# Interface mutations in a minibinder against bacterial acyl carrier protein

## The starting design

The starting design was a 93-residue helical minibinder modelled against a bacterial acyl carrier protein. All structures were generated by a model, and effects on binding were computed from them rather than measured.

Target sequence: MKGSVDNTLKLRLKTMIFTECDIEDITPDELNDDVMIFSDASGLGLDSLDALQISMGLQNQFGTRLVDSKEFRRRVTTINALADYIQPE

Starting binder sequence: SEAEEVVKKIKELLEELKKKGKISERVFNFFIELLKKYGENLEIVQKIYKLLRRIEKGKKSALKAVIVYLDNPKAFIEYLLNLTPGGIKELNN

Structure prediction before any mutation:
């Protein structure tokens, strides 16, 4: 099952992002899975510290190594795209 | 200056975190050395303070980020400055 159709995986992803980055003004359900996470459209207001923490959380909780900033930018786009990268099948 | 006020808050928080056993002596020294070099840079010290507040709250990713960069403080600062909200937004344009 691709990650983008795995709602349990996507909830784990969003919960990690929201918890580690102190996002409290919206809930995980309110984040659109097809919006760019680091865009104004997401409503998350994330910065470079948040990106660094997300990269650590991906390694620690999902076994996904994205510490390099170029690879992070390529893979951490939308929740759906990131989920498919983590779980391609 | 505003940067100096943030540095003072950082030093107080570092002492508290070390006393509580939440950070090691090595992590403490990592930040002390960063403050010596970058303490007048408001953007850097604000991000350091935000990170330390997250370590205080028990955010696992915050402490792990420091541990990964303990031996490469220049790379740590470059990451913080190169993945600014503006820089990340440029990837989305």

On binder helix 3, Lys50 and Arg54 formed salt bridges within an acidic region made up of target Asp22, Asp47 and Asp50, while Leu51 lay against target Leu49. Helices 4 and 5 covered a hydrophobic patch around target Leu52 and Met56, and the loop after helix 5 reached target Ser48, Ser69 and Arg73. Each step made one binder mutation in the baseline, the best design up to that point.

## Helix 4

Step 1 introduced A62Q at an alanine that only grazed target Gln53. The variant was predicted to bind far worse and was dropped. It could not be placed reliably on the target, so no contacts explain the result, although a polar amide may be poorly accommodated so near the hydrophobic patch.

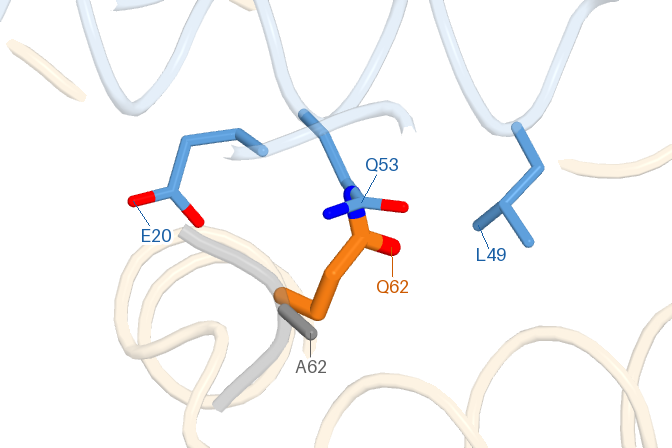
A62Q laid onto the earlier design's pose, with the old side chain in gray, the new one in orange, and target Glu20, Leu49 and Gln53 in blue. In every panel, a dashed line is a polar contact in that particular model; the text counts only contacts that most of the models share.

In step 2, K64Q replaced a lysine resting on target Met56. The calculation strongly favored this mutation, and the variant became the baseline. Gln64 rested on the same methionine, so the contacts did not account for the gain. A neutral side chain may be easier than a charged one to hold against this nonpolar surface.

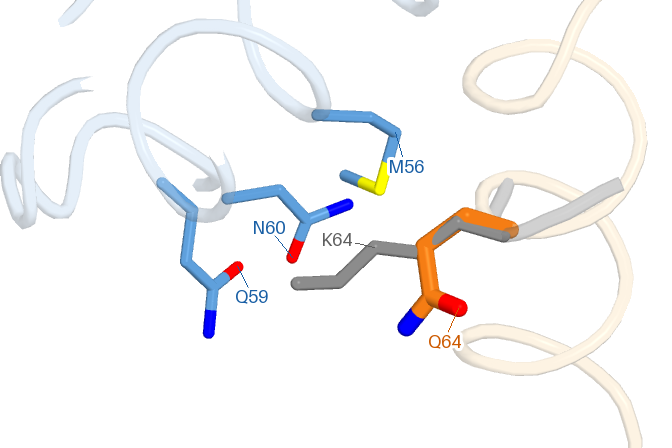
K64Q with target Met56, Gln59 and Asn60.

## Helix 5 and the following loop

Step 3, L83A, shortened a loop leucine that lay against target Ser48 and Arg73. It was predicted to be neutral and was not kept. Ala83 made only glancing contacts, but binder Thr84 now met target Asp47 and Ser48, which may have compensated.

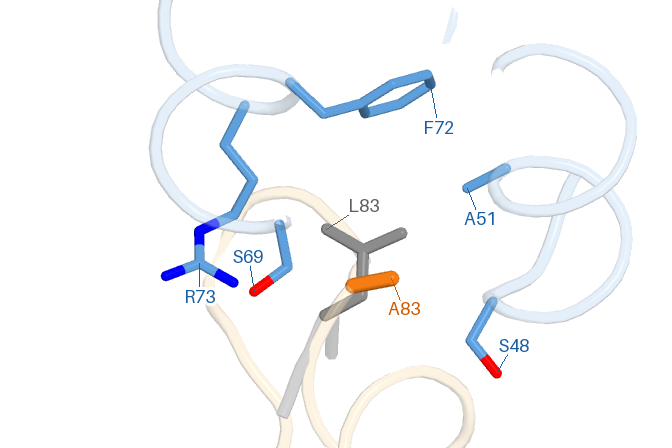
L83A with target Ser48, Ala51, Ser69, Phe72 and Arg73.

Binder Tyr79, which contacted target Ala51, Leu52 and Ser69, was mutated in step 4 (Y79M). The change was predicted to improve binding and joined K64Q in the baseline. Met79 touched target Leu52, Ser69 and Phe72, suggesting that a flexible, nonpolar chain fitted this surface better than a rigid ring. Binder Arg54 also left target Cys21 for Asp47 and Leu49, so the benefit may not have been purely local.

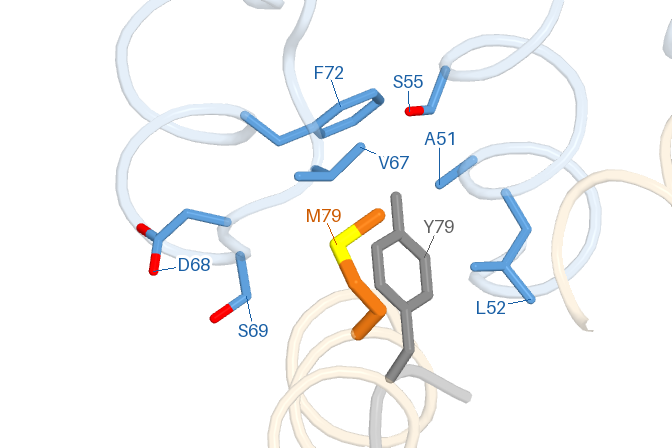
Y79M with target Ala51, Leu52, Ser69, Phe72 and nearby residues.

Step 5 tested L83Y, at a leucine that now sat against target Ser48, Ala51 and Phe72. Binding was predicted to be severely impaired, and the leucine stayed. Tyr83 additionally reached target Ser69 and Arg73, but the backbone of binder Asn82 lost its hydrogen bond to that arginine. The bulky ring may have crowded the loop despite its wider contact.

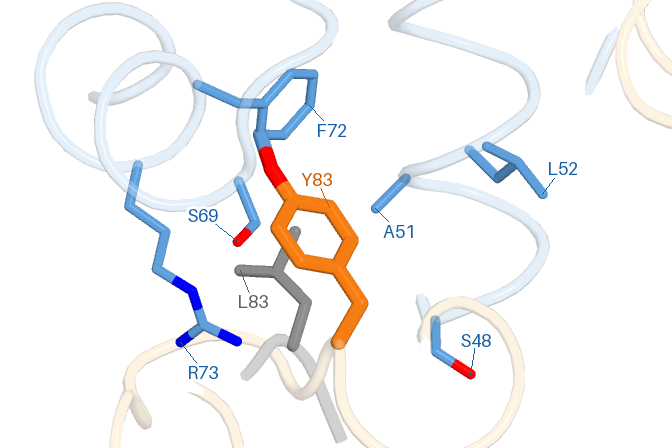
L83Y with target Ser48, Ala51, Leu52, Ser69, Phe72 and Arg73.

In step 6, L80N altered a helix 5 leucine whose backbone was hydrogen-bonded to target Ser48. Predicted to be strongly deleterious, it was discarded. Asn80 kept the bond and touched target Leu52, but the binder shifted, and its Arg54 moved from target Asp47 and Leu49 back to Cys21. The leucine's nonpolar bulk probably helped to seat helix 5.

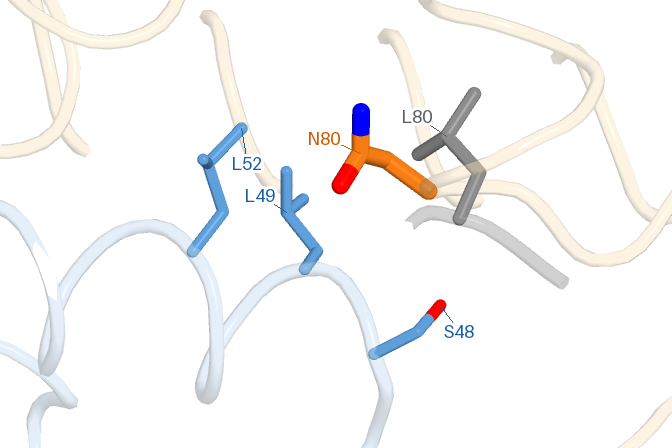
L80N with target Ser48, Leu49 and Leu52.

## Helix 3 and the C-terminal region

Step 7, K50F, put an aromatic ring in place of a lysine lying against target Leu49. The variant was predicted to bind about as well as the baseline, which was retained. Phe50 only brushed that leucine, so its added hydrophobic surface apparently went unused.

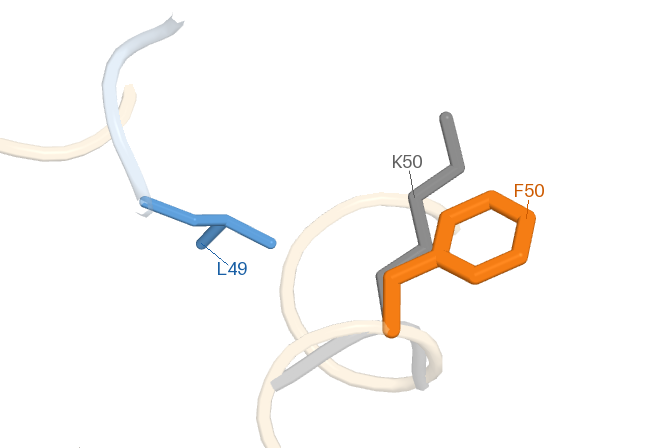
K50F with target Leu49.

Step 8 made I88L in helix 6, where the isoleucine touched target Ser39. The calculation showed no real preference, and the mutation was set aside. Leu88 had only marginal contact with target Arg73, consistent with a peripheral position that contributed little.

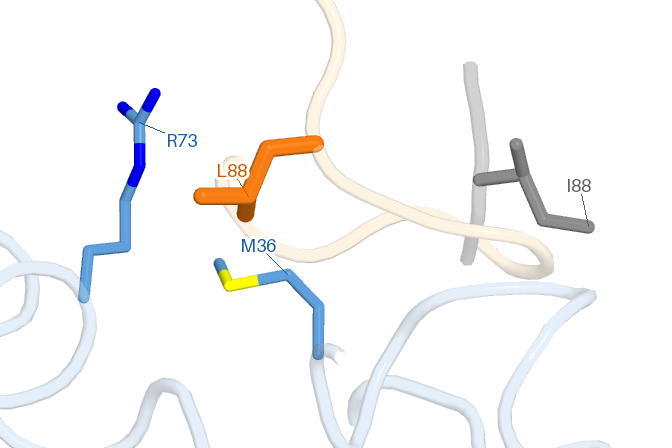
I88L with target Met36 and Arg73, the old binder laid onto the new pose.

In step 9, P85V replaced a loop proline that had no persistent contact with the target. The calculation strongly disfavored it, and the proline was kept. Val85 likewise found no stable partner, yet the pose changed and binder Arg54 lost target Asp47 and Leu49. Proline restricts the backbone, and it may have held the loop in a shape suited to the target.

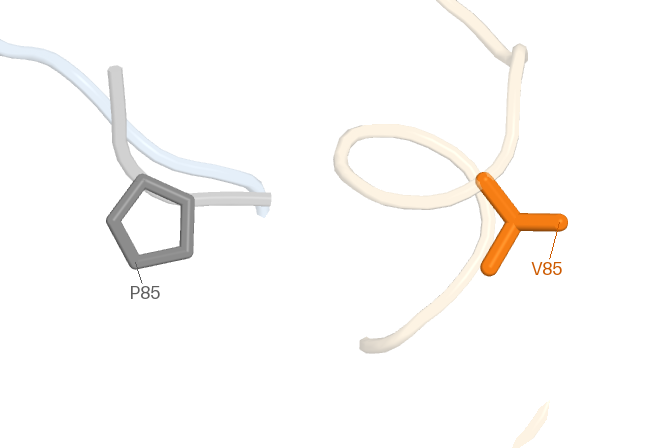
P85V with the old binder laid onto the new pose and no target residue near enough to draw.

Step 10 introduced N82I at an asparagine that touched target Ser69 and formed a backbone hydrogen bond to target Arg73. This variant was predicted to bind better, giving a baseline with K64Q, Y79M and N82I. Ile82 lay against target Ser48, Ser69, Phe72 and Arg73, and binder Met79 gained contact with target Ala51. The branched side chain probably extended the nonpolar packing around target Phe72.

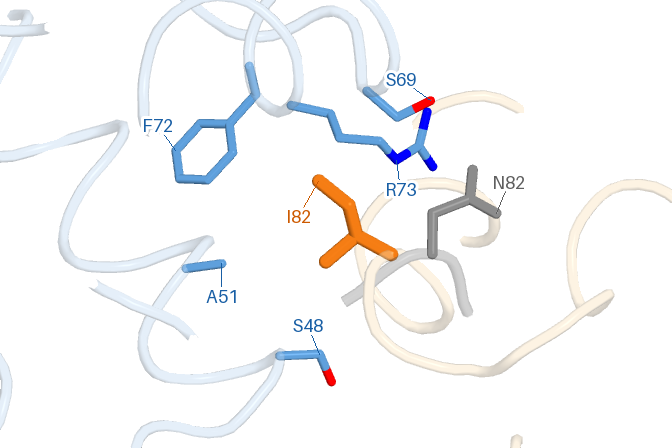
N82I with target Ser48, Ala51, Ser69, Phe72 and Arg73.

## The helices over target Leu49 and Leu52

Step 11, A62L, enlarged the alanine that lightly touched target Gln53. Its predicted effect was neutral, and it was not adopted. Leu62 contacted target Leu52 and Gln53, while binder Lys59 lost a hydrogen bond to the backbone of target Thr19 and binder Ser61 lost target Met56. These changes may have cancelled. The tolerance of leucine suggests that size alone was not glutamine's problem here.

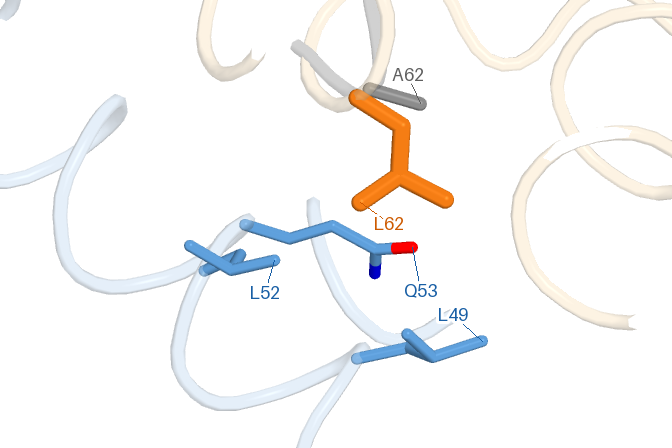
A62L with target Leu49, Leu52 and Gln53.

Binder Ala65 sat against target Leu52 and Met56 before step 12 introduced A65V. The mutation was predicted to impair binding and was rejected. Val65 also touched target Gln53, but the binder moved and its Arg54 again lost target Asp47 and Leu49. A β-branched residue was probably too bulky where the helices approached so closely.

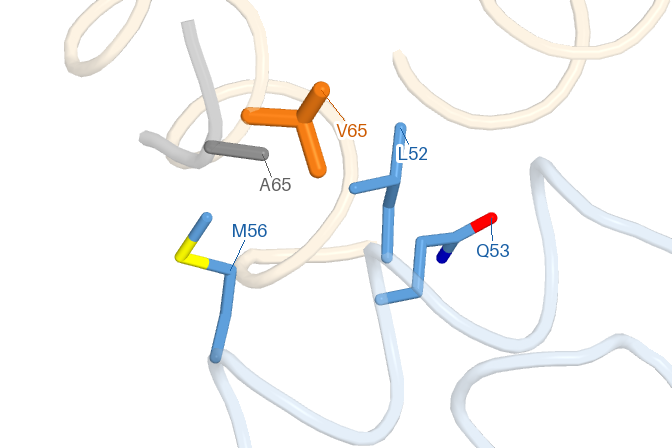
A65V with target Leu52, Gln53 and Met56.

In step 13, K47L replaced a lysine that donated a hydrogen bond to target Ser48. Predicted binding hardly changed, and the baseline stood. Leu47 merely skimmed target Ser48 and Leu49, while binder Leu83 gained contact with that serine. The lysine's bond may have been worth little, as is common where water competes.

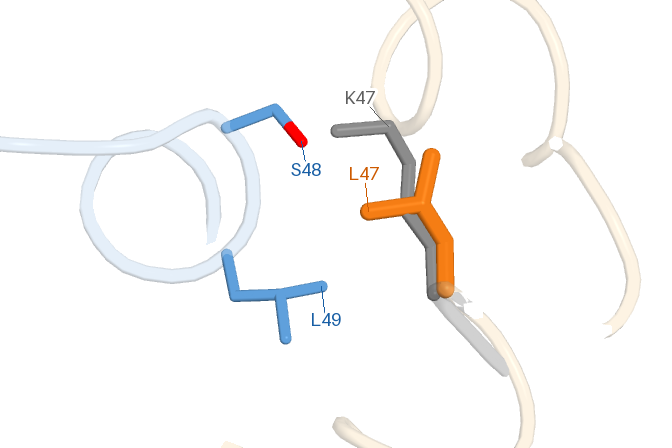
K47L with target Ser48 and Leu49.

Step 14 applied L80N to the baseline containing Ile82, in which the backbone of binder Leu80 still bonded to target Ser48. The variant was again predicted to bind far worse and was dropped. This time Asn80 held no lasting target contact, and the pose shifted once more, supporting a structural role for the leucine.

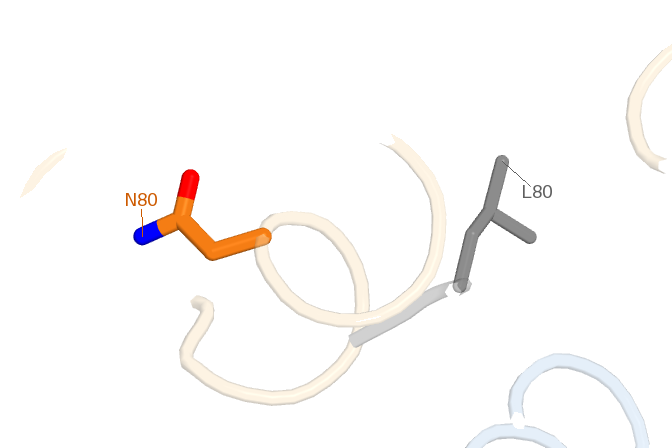
L80N with the old binder laid onto the new pose and no target residue within drawing range.

## Positions facing target Glu20, Arg73 and Asp47

Step 15, S61L, changed a serine that hydrogen-bonded to target Glu20 and touched target Gln53 and Met56. It was neither favored nor disfavored by the calculation, and the serine remained. Leu61 lay against the same residues without the hydrogen bond, and binder Lys50 lost its salt bridge to target Asp47. Added packing may have balanced the lost polar interactions.

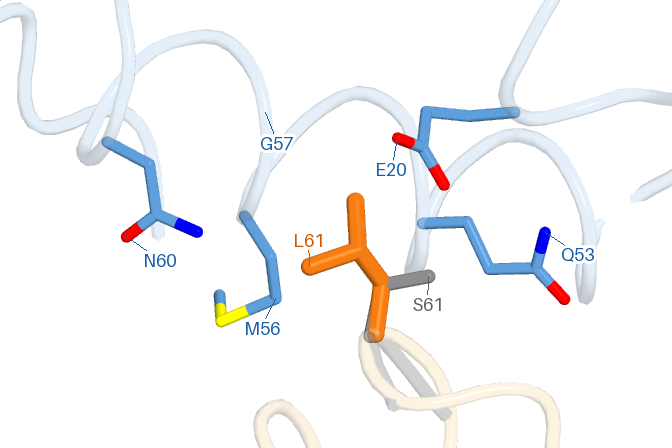
S61L with target Glu20, Gln53, Met56, Gly57 and Asn60.

In step 16, I82E placed a carboxylate where isoleucine had contacted target Ser48, Ser69, Phe72 and Arg73. It was predicted to be deleterious and was not carried forward. Glu82 formed a salt bridge with target Arg73 and kept target Ser69, but gave up target Ser48 and Phe72. As the comparison with asparagine also suggested, nonpolar coverage seemed to matter more here than a polar link to the arginine.

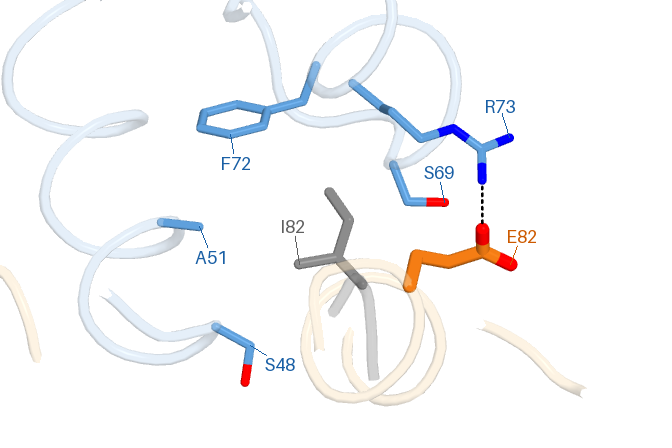
I82E with target Ser48, Ala51, Ser69, Phe72 and Arg73.

Step 17 made K50T at a lysine that paired with target Asp47 and leaned on target Leu49. The mutation was predicted to leave binding about the same, so the baseline was unchanged. Thr50 retained only the leucine contact, implying that this salt bridge was dispensable.

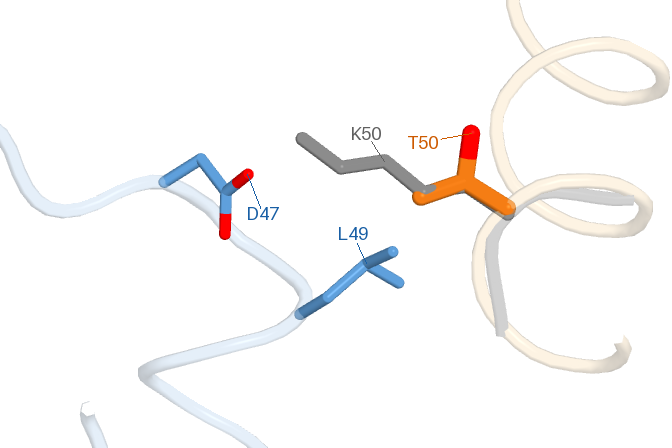
K50T with target Asp47 and Leu49.

## The final interface

The best design carried K64Q, Y79M and N82I and was predicted to bind far better than the start. Its interface was modelled with confidence and included a hydrogen bond from binder Gln64 to target Asn60.

Final binder sequence: SEAEEVVKKIKELLEELKKKGKISERVFNFFIELLKKYGENLEIVQKIYKLLRRIEKGKKSALQAVIVYLDNPKAFIEMLLILTPGGIKELNN

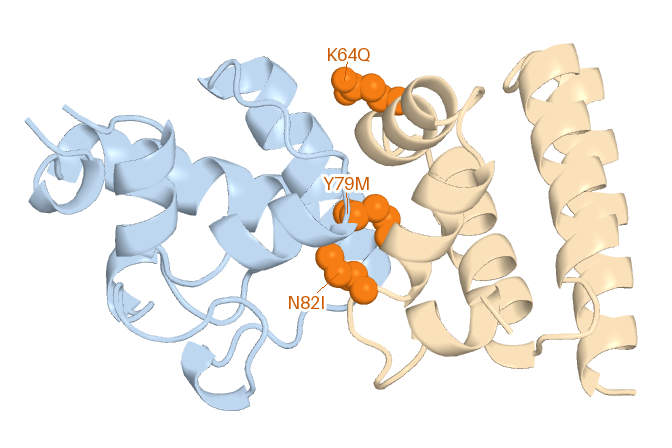
The whole final complex, with the target in pale blue, the binder in pale orange and the side chains that differ from the start as orange spheres.

Against this target, the predictions favored well-fitted nonpolar side chains over the surface around target Leu52 and Phe72: a flexible methionine at binder position 79 and an isoleucine, rather than an amide or acid, at 82. Beside target Met56, they preferred neutral glutamine to lysine at binder position 64, and alanine to valine at 65. They also favored keeping binder Leu80 and Pro85, which probably supported the interface through the binder's own shape. In the preferred pose, binder Arg54 paired with target Asp47 and Asp50 and binder Lys59 with target Asp22, although neither position was mutated.

Binder positions 47, 50, 61 and 88 tolerated the replacements tried but gained nothing from them. The calculation most strongly disfavored a polar amide at binder position 62 or 80, a tyrosine at 83 and valine in place of Pro85. Extra contacts alone did not secure a predicted gain, particularly when the binder shifted or existing hydrogen bonds were lost.